# Nanobody substitutions against a phosphopantetheine-binding protein

The target is a phosphopantetheine-binding protein from Alphaproteobacteria: MTTEIETKVISAIVELLDMDDASAVTSKTRIEDDLGIDSGLLLELFMMLEEQVPDLEIEPAELRPEQFATVESFAALIQSCTKEKVPA

The starting nanobody, numbered sequentially along its chain, is: QVQLQESGGGLVQAGGSLRLSCAASGRTESLKVMGWFRQAPGKEREFVAAISVRLGLSYDADSVKGRFAISRDNAKNTVYLQMNSLKPEDTAVYYCAAGTGKPGITSPEYYAYWGQGTQVTVSS

Modelled complex:
Amino acid sequence: MTTEIETKVISAIVELLDMDDASAVTSKTRIEDDLGIDSGLLLELFMMLEEQVPDLEIEPAELRPEQFATVESFAALIQSCTKEKVPA
Amino acid sequence: QVQLQESGGGLVQAGGSLRLSCAASGRTESLKVMGWFRQAPGKEREFVAAISVRLGLSYDADSVKGRFAISRDNAKNTVYLQMNSLKPEDTAVYYCAAGTGKPGITSPEYYAYWGQGTQVTVSS
Repeated sequence: MTTEIETKVISAIVELLDMDDASAVTSKTRIEDDLGIDSGLLLELFMMLEEQVPDLEIEPAELRPEQFATVESFAALIQSCTKEKVPA
Repeated sequence: QVQLQESGGGLVQAGGSLRLSCAASGRTESLKVMGWFRQAPGKEREFVAAISVRLGLSYDADSVKGRFAISRDNAKNTVYLQMNSLKPEDTAVYYCAAGTGKPGITSPEYYAYWGQGTQVTVSS
């Protein structure tokens, strides 16, 4: 199942890598192993998603590599980082 | 506009440490990334490290991974480069850079603002 955030992740990857066709990227696609996105490109990917996902907040010290191993794990991480508990 | 001022360079023995600072001033609200590049004599400017201003995520070049660490002071528009286990091949002018744009954080042409550079010399 492709979520709204997964769709944004795939679009950002397609733009970042200047791909002709997004159909090669699925929820199971491995970000580093399949796409060659190293930590530098991953930082750029995060910055692209910051523009498209409102209220994205990251705690860098709590990030772990398995959270961005695949498209779906990365999208889940992004989704969890948009659930900011705002003081009322 | 944005002004960048480096400090902390100098002469150090191999195996030693230095900490570079870069203070940003002016209209810094548009900055999205800050980083460090270096240039040794006769060589092209080389990416060292970068940090996302808002997200705080960082990336280090392979040549310095594990030895250098970039960080940012959240309360000030200042980034630091902690350089440990320095080697003679780290000798270079180190430049602070800041960008407002999209991808290309390892490419100098994507950074709009540059400091004057600070010399780091590592003797054997």

Every structure and effect on binding described here is a computer prediction, not a laboratory measurement.

## P103->K and S107->G

In the binder's CDR3, P103 rests against target L16, E44 and M48, while S107 has no lasting contact. What do lysine and glycine do here?

The variant scores level with the parent sequence, which is kept. K103 hydrogen-bonds to the target's E15 backbone, but binder I105 loses its backbone hydrogen bond to target E44. Gain and loss may cancel.

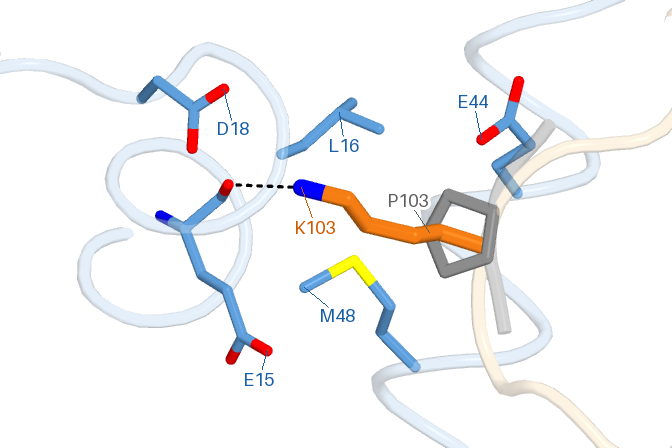
P103->K near target E15, L16, E44 and M48, with the old side chain gray, the new one orange and target residues blue. Throughout, dashed lines are the polar contacts of just the one model drawn; some don't hold up in repeat predictions, and the text doesn't count them.

## L55->R, L57->T and G104->N

In CDR2, binder L55 lies against target F46 and E50, and binder L57 against target L43, F46, I58 and P60. Binder G104 hydrogen-bonds through its backbone to target E44. How do three polar replacements fare?

They score far below the parent sequence, and no reliable binding pose emerges. Removing both leucines from a largely hydrophobic patch is a plausible cause.

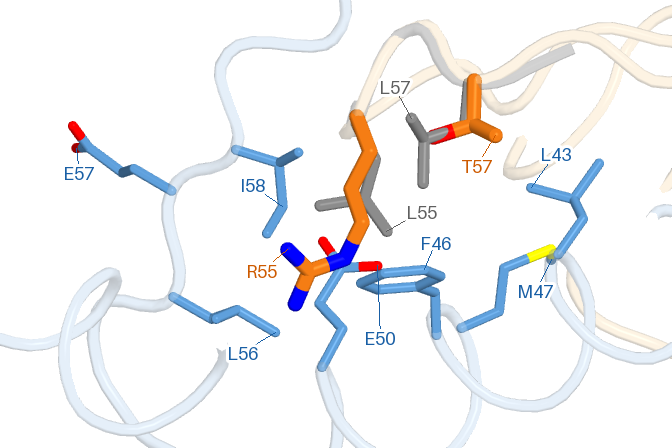
L55->R and L57->T, overlaid on the earlier pose, near target L43, F46, E50 and I58.

## M34->V and K102->P

Neither M34 in the binder's CDR1 nor K102 in CDR3 touches the target consistently. Does changing them matter?

This variant scores above the parent sequence and replaces it. P102 settles against target E44, M47 and M48, and binder V33 also reaches M47. Proline may suit the methionines and stiffen the loop, though V34 could help indirectly.

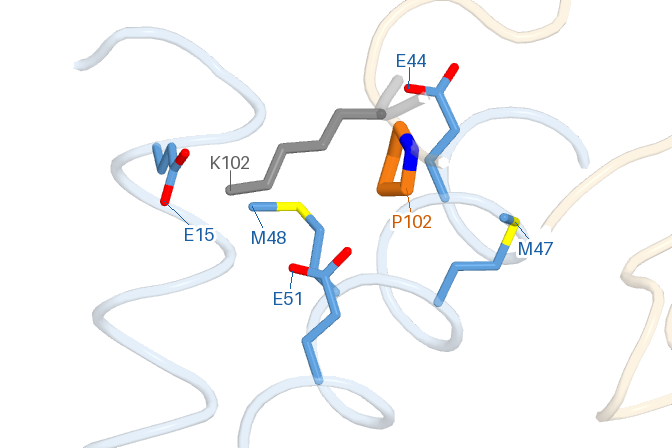
K102->P beside target E44, M47 and M48.

## L57->I and P102->W

Binder L57 sits among target L43, F46, I58 and P60, and binder P102 covers target E44, M47 and M48. What happens with different hydrophobic shapes?

The score falls below that of the parent sequence. I57 trades target P60 for L63, and W102 trades target E44 for E51. Both still make contact, so fit may matter more than hydrophobicity alone.

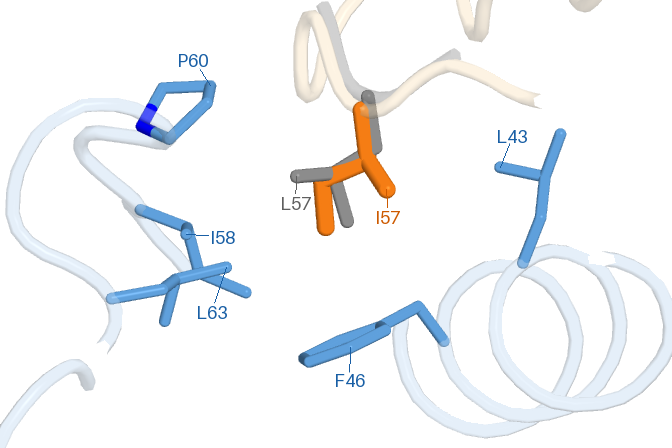
L57->I among target L43, F46, I58, P60 and L63.

## G104->L and I105->V

The backbones of binder G104 and I105 both hydrogen-bond to target E44, and I105 also leans on target L43 and E44. What follows from leucine and valine?

The variant scores far below the parent sequence, with no dependable pose. The shorter valine may weaken packing, or the pair may disturb the loop that grips target E44.

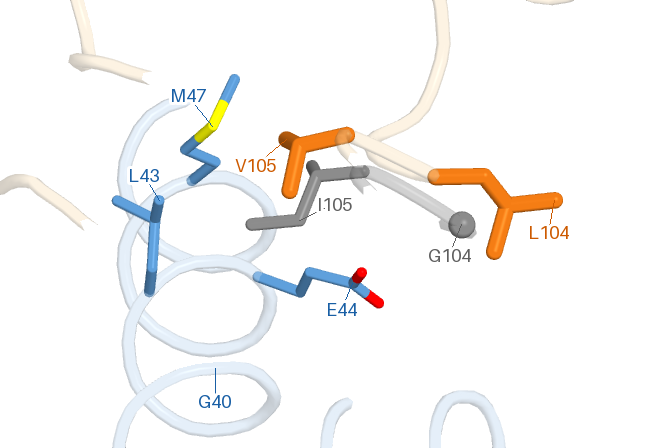
G104->L and I105->V near target G40, L43, E44 and M47.

## S52->V and L57->F

Binder S52 touches target M47, and binder L57 occupies the patch around target F46. What is the effect of enlarging both?

The result scores well below the parent sequence, and the model cannot place the binder with confidence. A rigid ring may fit poorly where leucine sat, although valine could also be responsible.

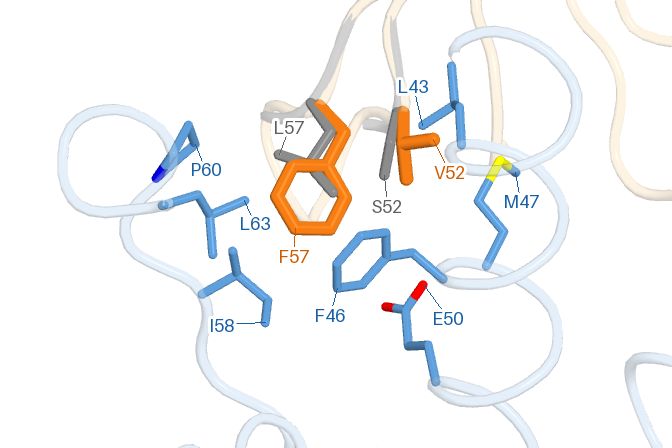
S52->V and L57->F, overlaid on the earlier pose, near target L43, F46, M47 and P60.

## L55->A and Y59->I

Binder L55 contacts target F46 and E50, while binder Y59 lies over target S39 and G40. How do smaller side chains compare?

Together they score below the parent sequence. I59 adds target L43, but A55 touches only target I58. Binder R54 loses its salt bridge to target E50, while binder K32 gains one to target E51. Uncovering target F46 is a likely cost.

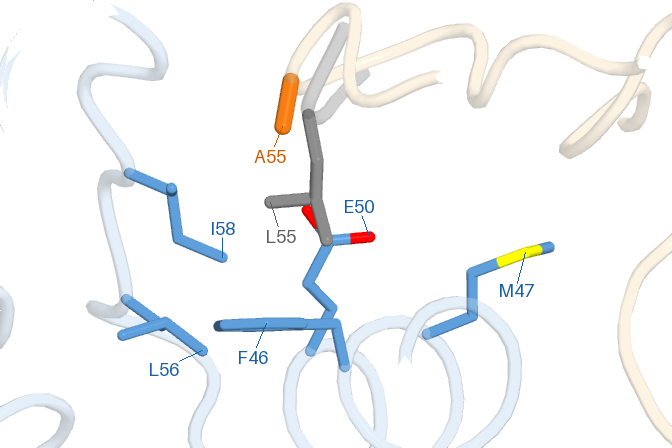
L55->A near target F46, E50 and I58.

## S52->T and P102->N

Binder S52 and P102 both meet target M47, and P102 also meets target E44 and M48. What do threonine and asparagine bring?

The variant scores below the parent sequence. T52 adds target L43, but N102 only grazes target M48. Losing proline's nonpolar contact with the methionines probably outweighs the gain.

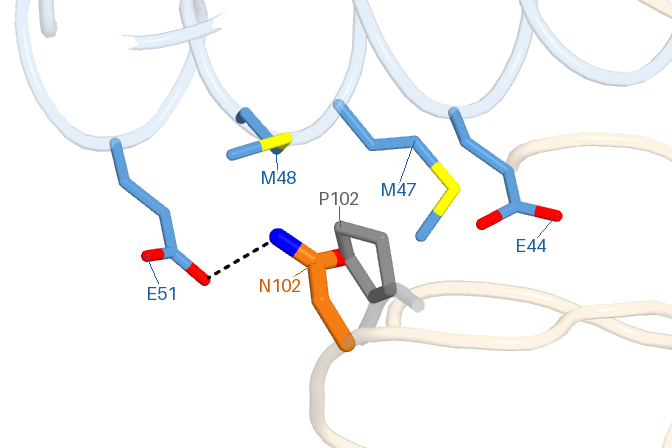
P102->N near target E44, M47 and M48.

## Y59->L and P103->R

Binder Y59 covers target S39 and G40, and binder P103 now only brushes target E44. Where do leucine and arginine leave the design?

It scores far above the parent sequence and takes its place. L59 keeps tyrosine's contacts. R103 forms a salt bridge with target E44, hydrogen-bonds to the target's L16 backbone and lies along target L16 and M48. Binder P102 shifts from target E44 to E51.

Arginine's nonpolar stem and charged tip seem to suit this mixed surface, where the earlier lysine made no salt bridge. Leucine may share the credit.

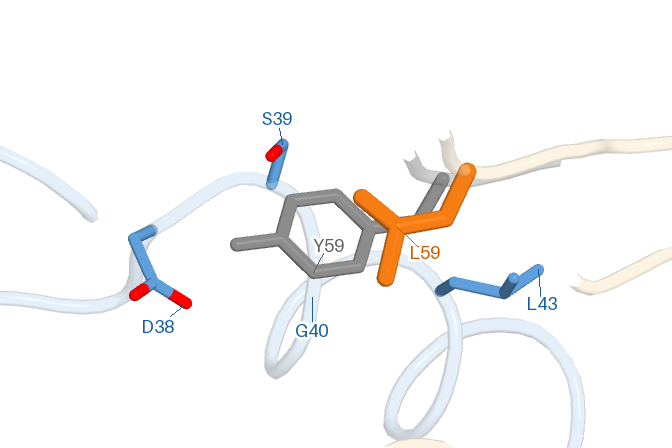
Y59->L beside target D38, S39, G40 and L43.

## V53->W, S58->R and G104->Y

Binder V53 has no stable contact, binder S58 skims target L43, and binder G104 bonds to target E44 through its backbone. What comes of three larger residues?

The variant scores above the parent sequence and becomes the new parent. The substituted positions keep essentially the same contacts, so these do not explain the gain. Elsewhere, binder K32 adds a salt bridge to target E50 and a hydrogen bond to the target's M47 backbone, and binder R103 gains packing against target E44. The effect may be indirect. Tyrosine's acceptance also suggests that bulk at 104 does not by itself explain the earlier losses.

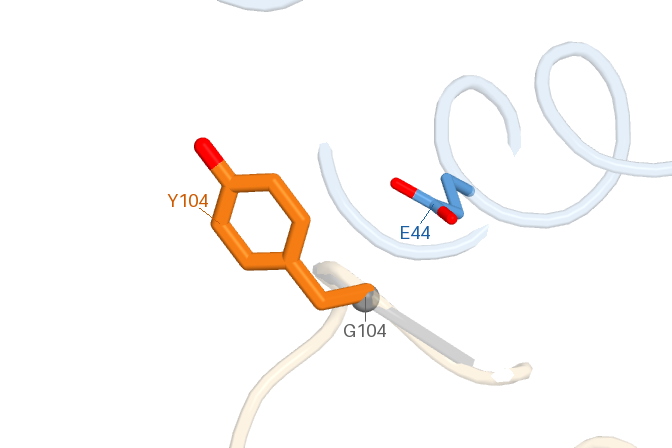
G104->Y beside target E44.

## G56->V and L57->Y

Binder G56 is just within reach of target P60, while binder L57 contacts target L43, F46, I58 and P60. How do valine and tyrosine perform?

They score far below the parent sequence. V56 meets target P60, but Y57 keeps only target L43 and F46, and binder K32 loses its hydrogen bond to target M47. An aromatic ring again seems ill suited to 57, though losing glycine may also strain the loop.

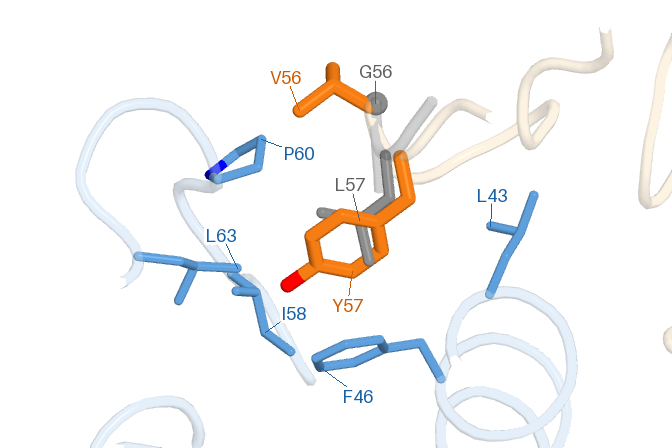
G56->V and L57->Y near target L43, F46, I58 and P60.

## L55->Y and L59->N

Binder L55 now touches target F46, E50, L56 and I58, and binder L59 lies on target S39 and G40. What do side chains that can hydrogen-bond change?

The score drops far below that of the parent sequence. Y55 bonds to the target's L56 backbone and reaches target E57, but leaves F46. N59 bonds to target S39 and the G40 backbone. These bonds, which compete with water, apparently do not repay the lost hydrophobic packing.

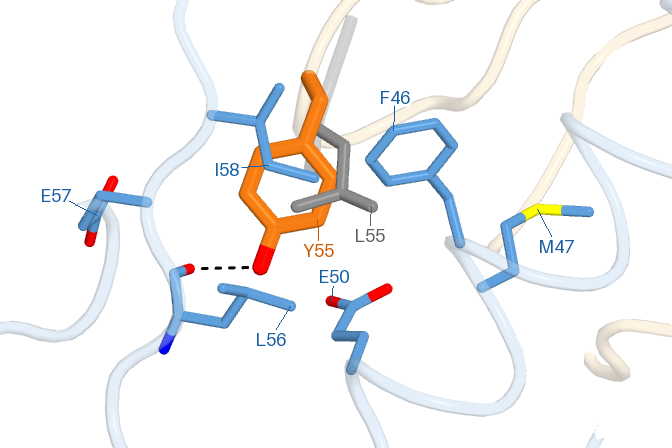
L55->Y near target F46, E50, L56, E57 and I58.

## L55->F and L59->I

Binder L55 covers target F46 and its neighbors, and binder L59 covers target S39 and G40. What if both change but stay nonpolar?

This variant also scores far below the parent sequence. Like tyrosine, F55 gives up target F46 and gains E57, while I59 adds target L43. Binder K32 exchanges its bonds to target M47 and E50 for a salt bridge to E51. Leucine's shape, and not just its hydrophobicity, appears to matter.

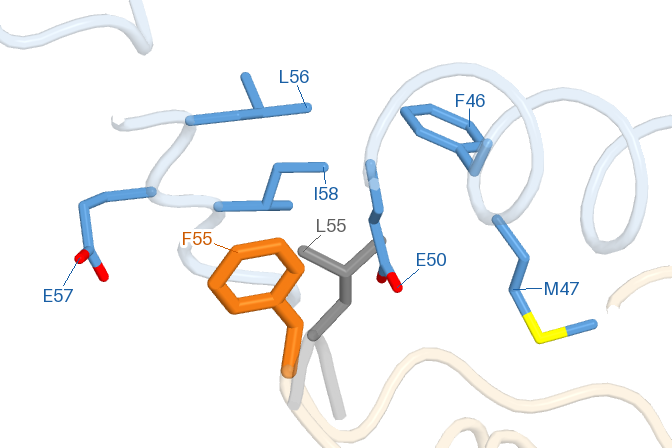
L55->F near target F46, E50, L56, E57 and I58.

## V33->F and L55->E

Binder V33 rests on target M47, and binder L55 on target F46, E50, L56 and I58. How does the interface respond to a ring and an acid?

The pair scores far below the parent sequence. F33 adds target L43, but E55 leaves the target's F46, L56 and I58 and sits close to target E50. Repulsion between the glutamates probably compounds the lost packing.

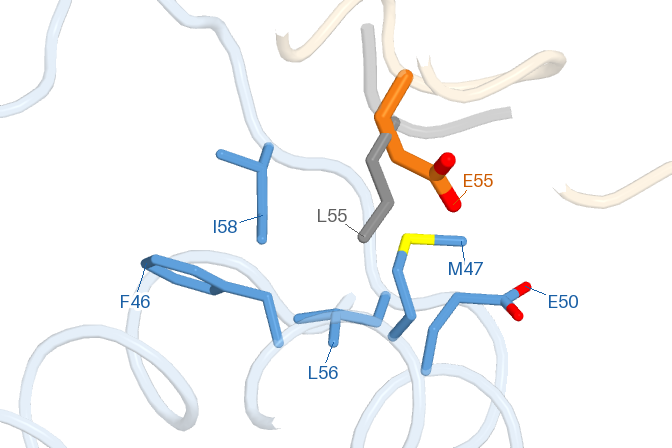
L55->E near target F46, M47 and E50.

## K32->S, R103->K and Y104->G

Binder K32 engages target M47, E50 and E51, and binder R103 engages target L16, E44 and M48. Binder Y104 has a backbone bond to target E44. What happens when all three shrink?

The variant scores far below the parent sequence. G104 keeps the backbone bond, but S32 and K103 make only glancing contacts, and both salt bridges disappear. Positive charge alone seems insufficient at 103.

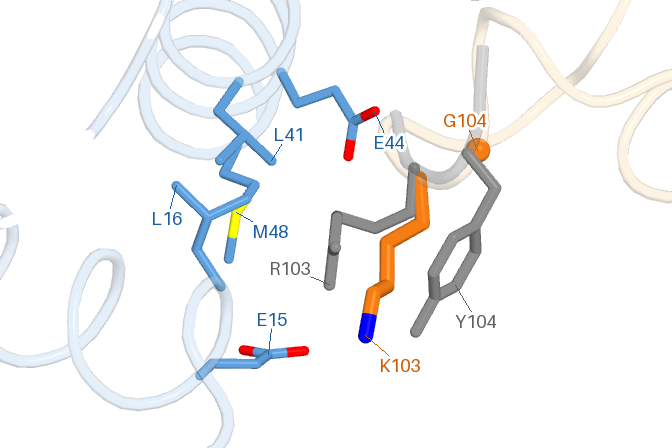
R103->K and Y104->G near target E15, L16, E44 and M48.

## R54->E and R103->W

Binder R54 and R103 form salt bridges with target E50 and E44, respectively. What do glutamate and tryptophan do in their place?

They score far below the parent sequence and yield no trustworthy pose. Removing two positive charges and adding a negative one probably makes a poor match for this acidic helix.

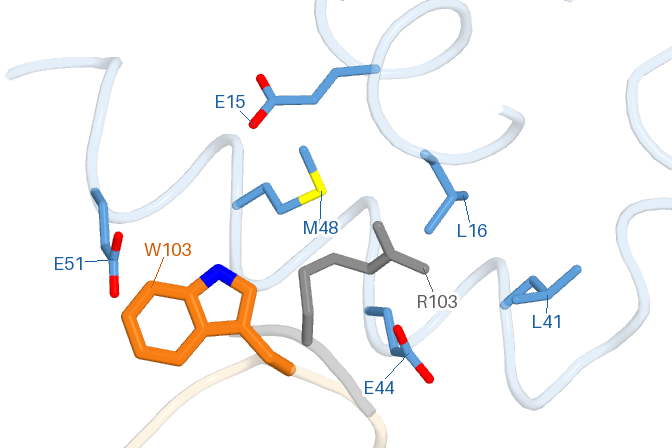
R103->W near target L16, E44 and M48.

## L55->P and G56->I

Binder L55 contacts target F46, E50, L56 and I58, while binder G56 grazes target P60. How do more constrained residues fare?

The score lands far below that of the parent sequence. P55 keeps target F46 but loses target L56, and I56 gains nothing. Binder L57 loses target I58, and binder K32 and V33 lose their hydrogen bond and packing with target M47. These scattered losses suggest that a reshaped CDR2 shifts the binder.

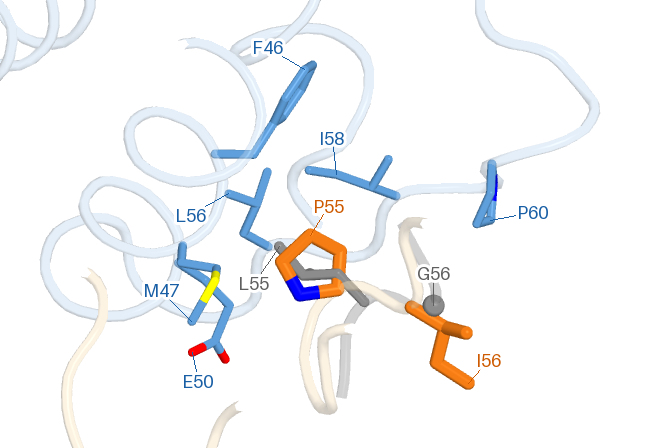
L55->P and G56->I near target F46, E50, L56, I58 and P60.

## L57->M and R103->Y

Binder L57 spans target L43, F46, I58 and P60, and binder R103 links target L16, E44 and M48. What results from methionine and tyrosine?

The variant scores far below the parent sequence. M57 retains only target F46 and P60. Y103 hydrogen-bonds to target E15 and keeps M48, but lacks the E44 salt bridge. Either loss could account for the drop.

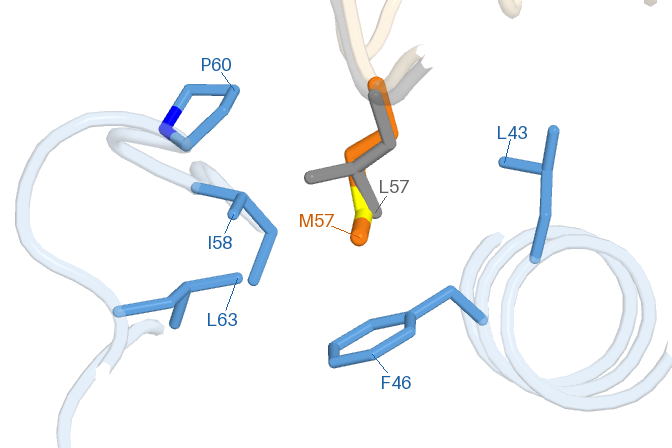
L57->M among target L43, F46, I58 and P60.

## K32->S and V33->A

Binder K32 bonds to target E50 and the M47 backbone and touches target E51, while binder V33 lies against target M47. Does trimming them make a difference?

The variant scores below the parent sequence. Both new residues only brush target M47, so lost bonds and packing are the likely cause. The earlier variant with K32->S fell further, hinting that its substitutions at 103 and 104 carried their own cost.

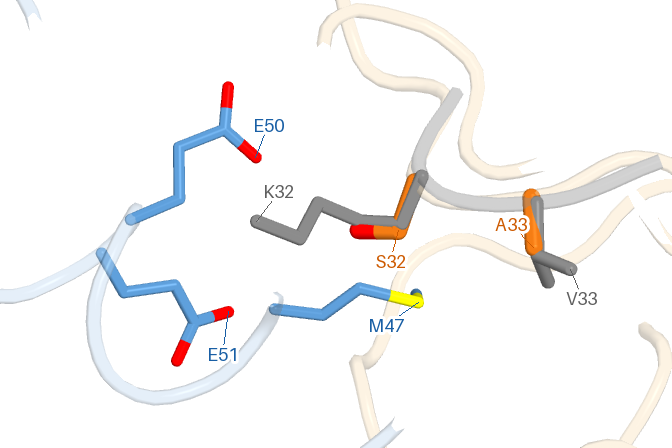
K32->S and V33->A near target M47, E50 and E51.

## The resulting design

The best design carries M34->V, V53->W, S58->R, Y59->L, K102->P, P103->R and G104->Y. It scores far above the starting nanobody, and its interface is predicted with confidence.

Its sequence is: QVQLQESGGGLVQAGGSLRLSCAASGRTESLKVVGWFRQAPGKEREFVAAISWRLGLRLDADSVKGRFAISRDNAKNTVYLQMNSLKPEDTAVYYCAAGTGPRYITSPEYYAYWGQGTQVTVSS

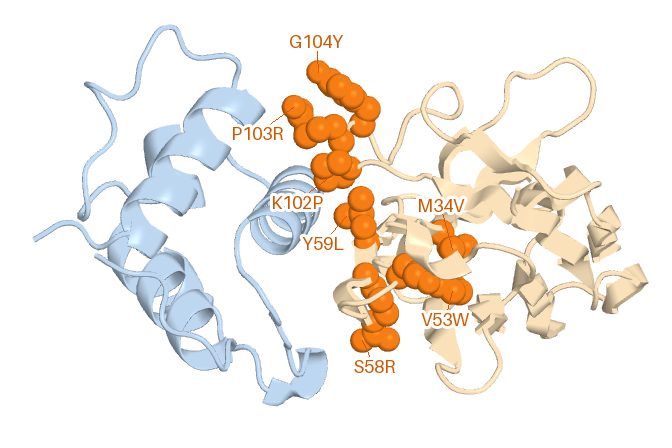
The whole final complex, with the target pale blue, the binder pale orange and side chains that differ from the start as orange spheres.

## What the predictions favor

Because substitutions came in groups, each single-position preference is an inference. The predictions favor leucines at binder 55 and 57, covering the hydrophobic patch of target L43, F46, L56, I58 and P60, with glycine between them. Leucine at binder 59 suits target S39 and G40. Around target M47, the favored binder side chains are modest in size: V33, S52, P102 and I105.

The target's glutamates call for long, positive partners, with binder K32 and R54 facing target E50 and binder R103 facing target E44. The binder backbone at 104 and 105 should keep its hydrogen bonds to target E44.

For predicted binding, avoid aromatic or polar replacements at binder 55 and 57, branched residues at binder 56, acids near target E50, and new hydrogen bonds that cost hydrophobic packing.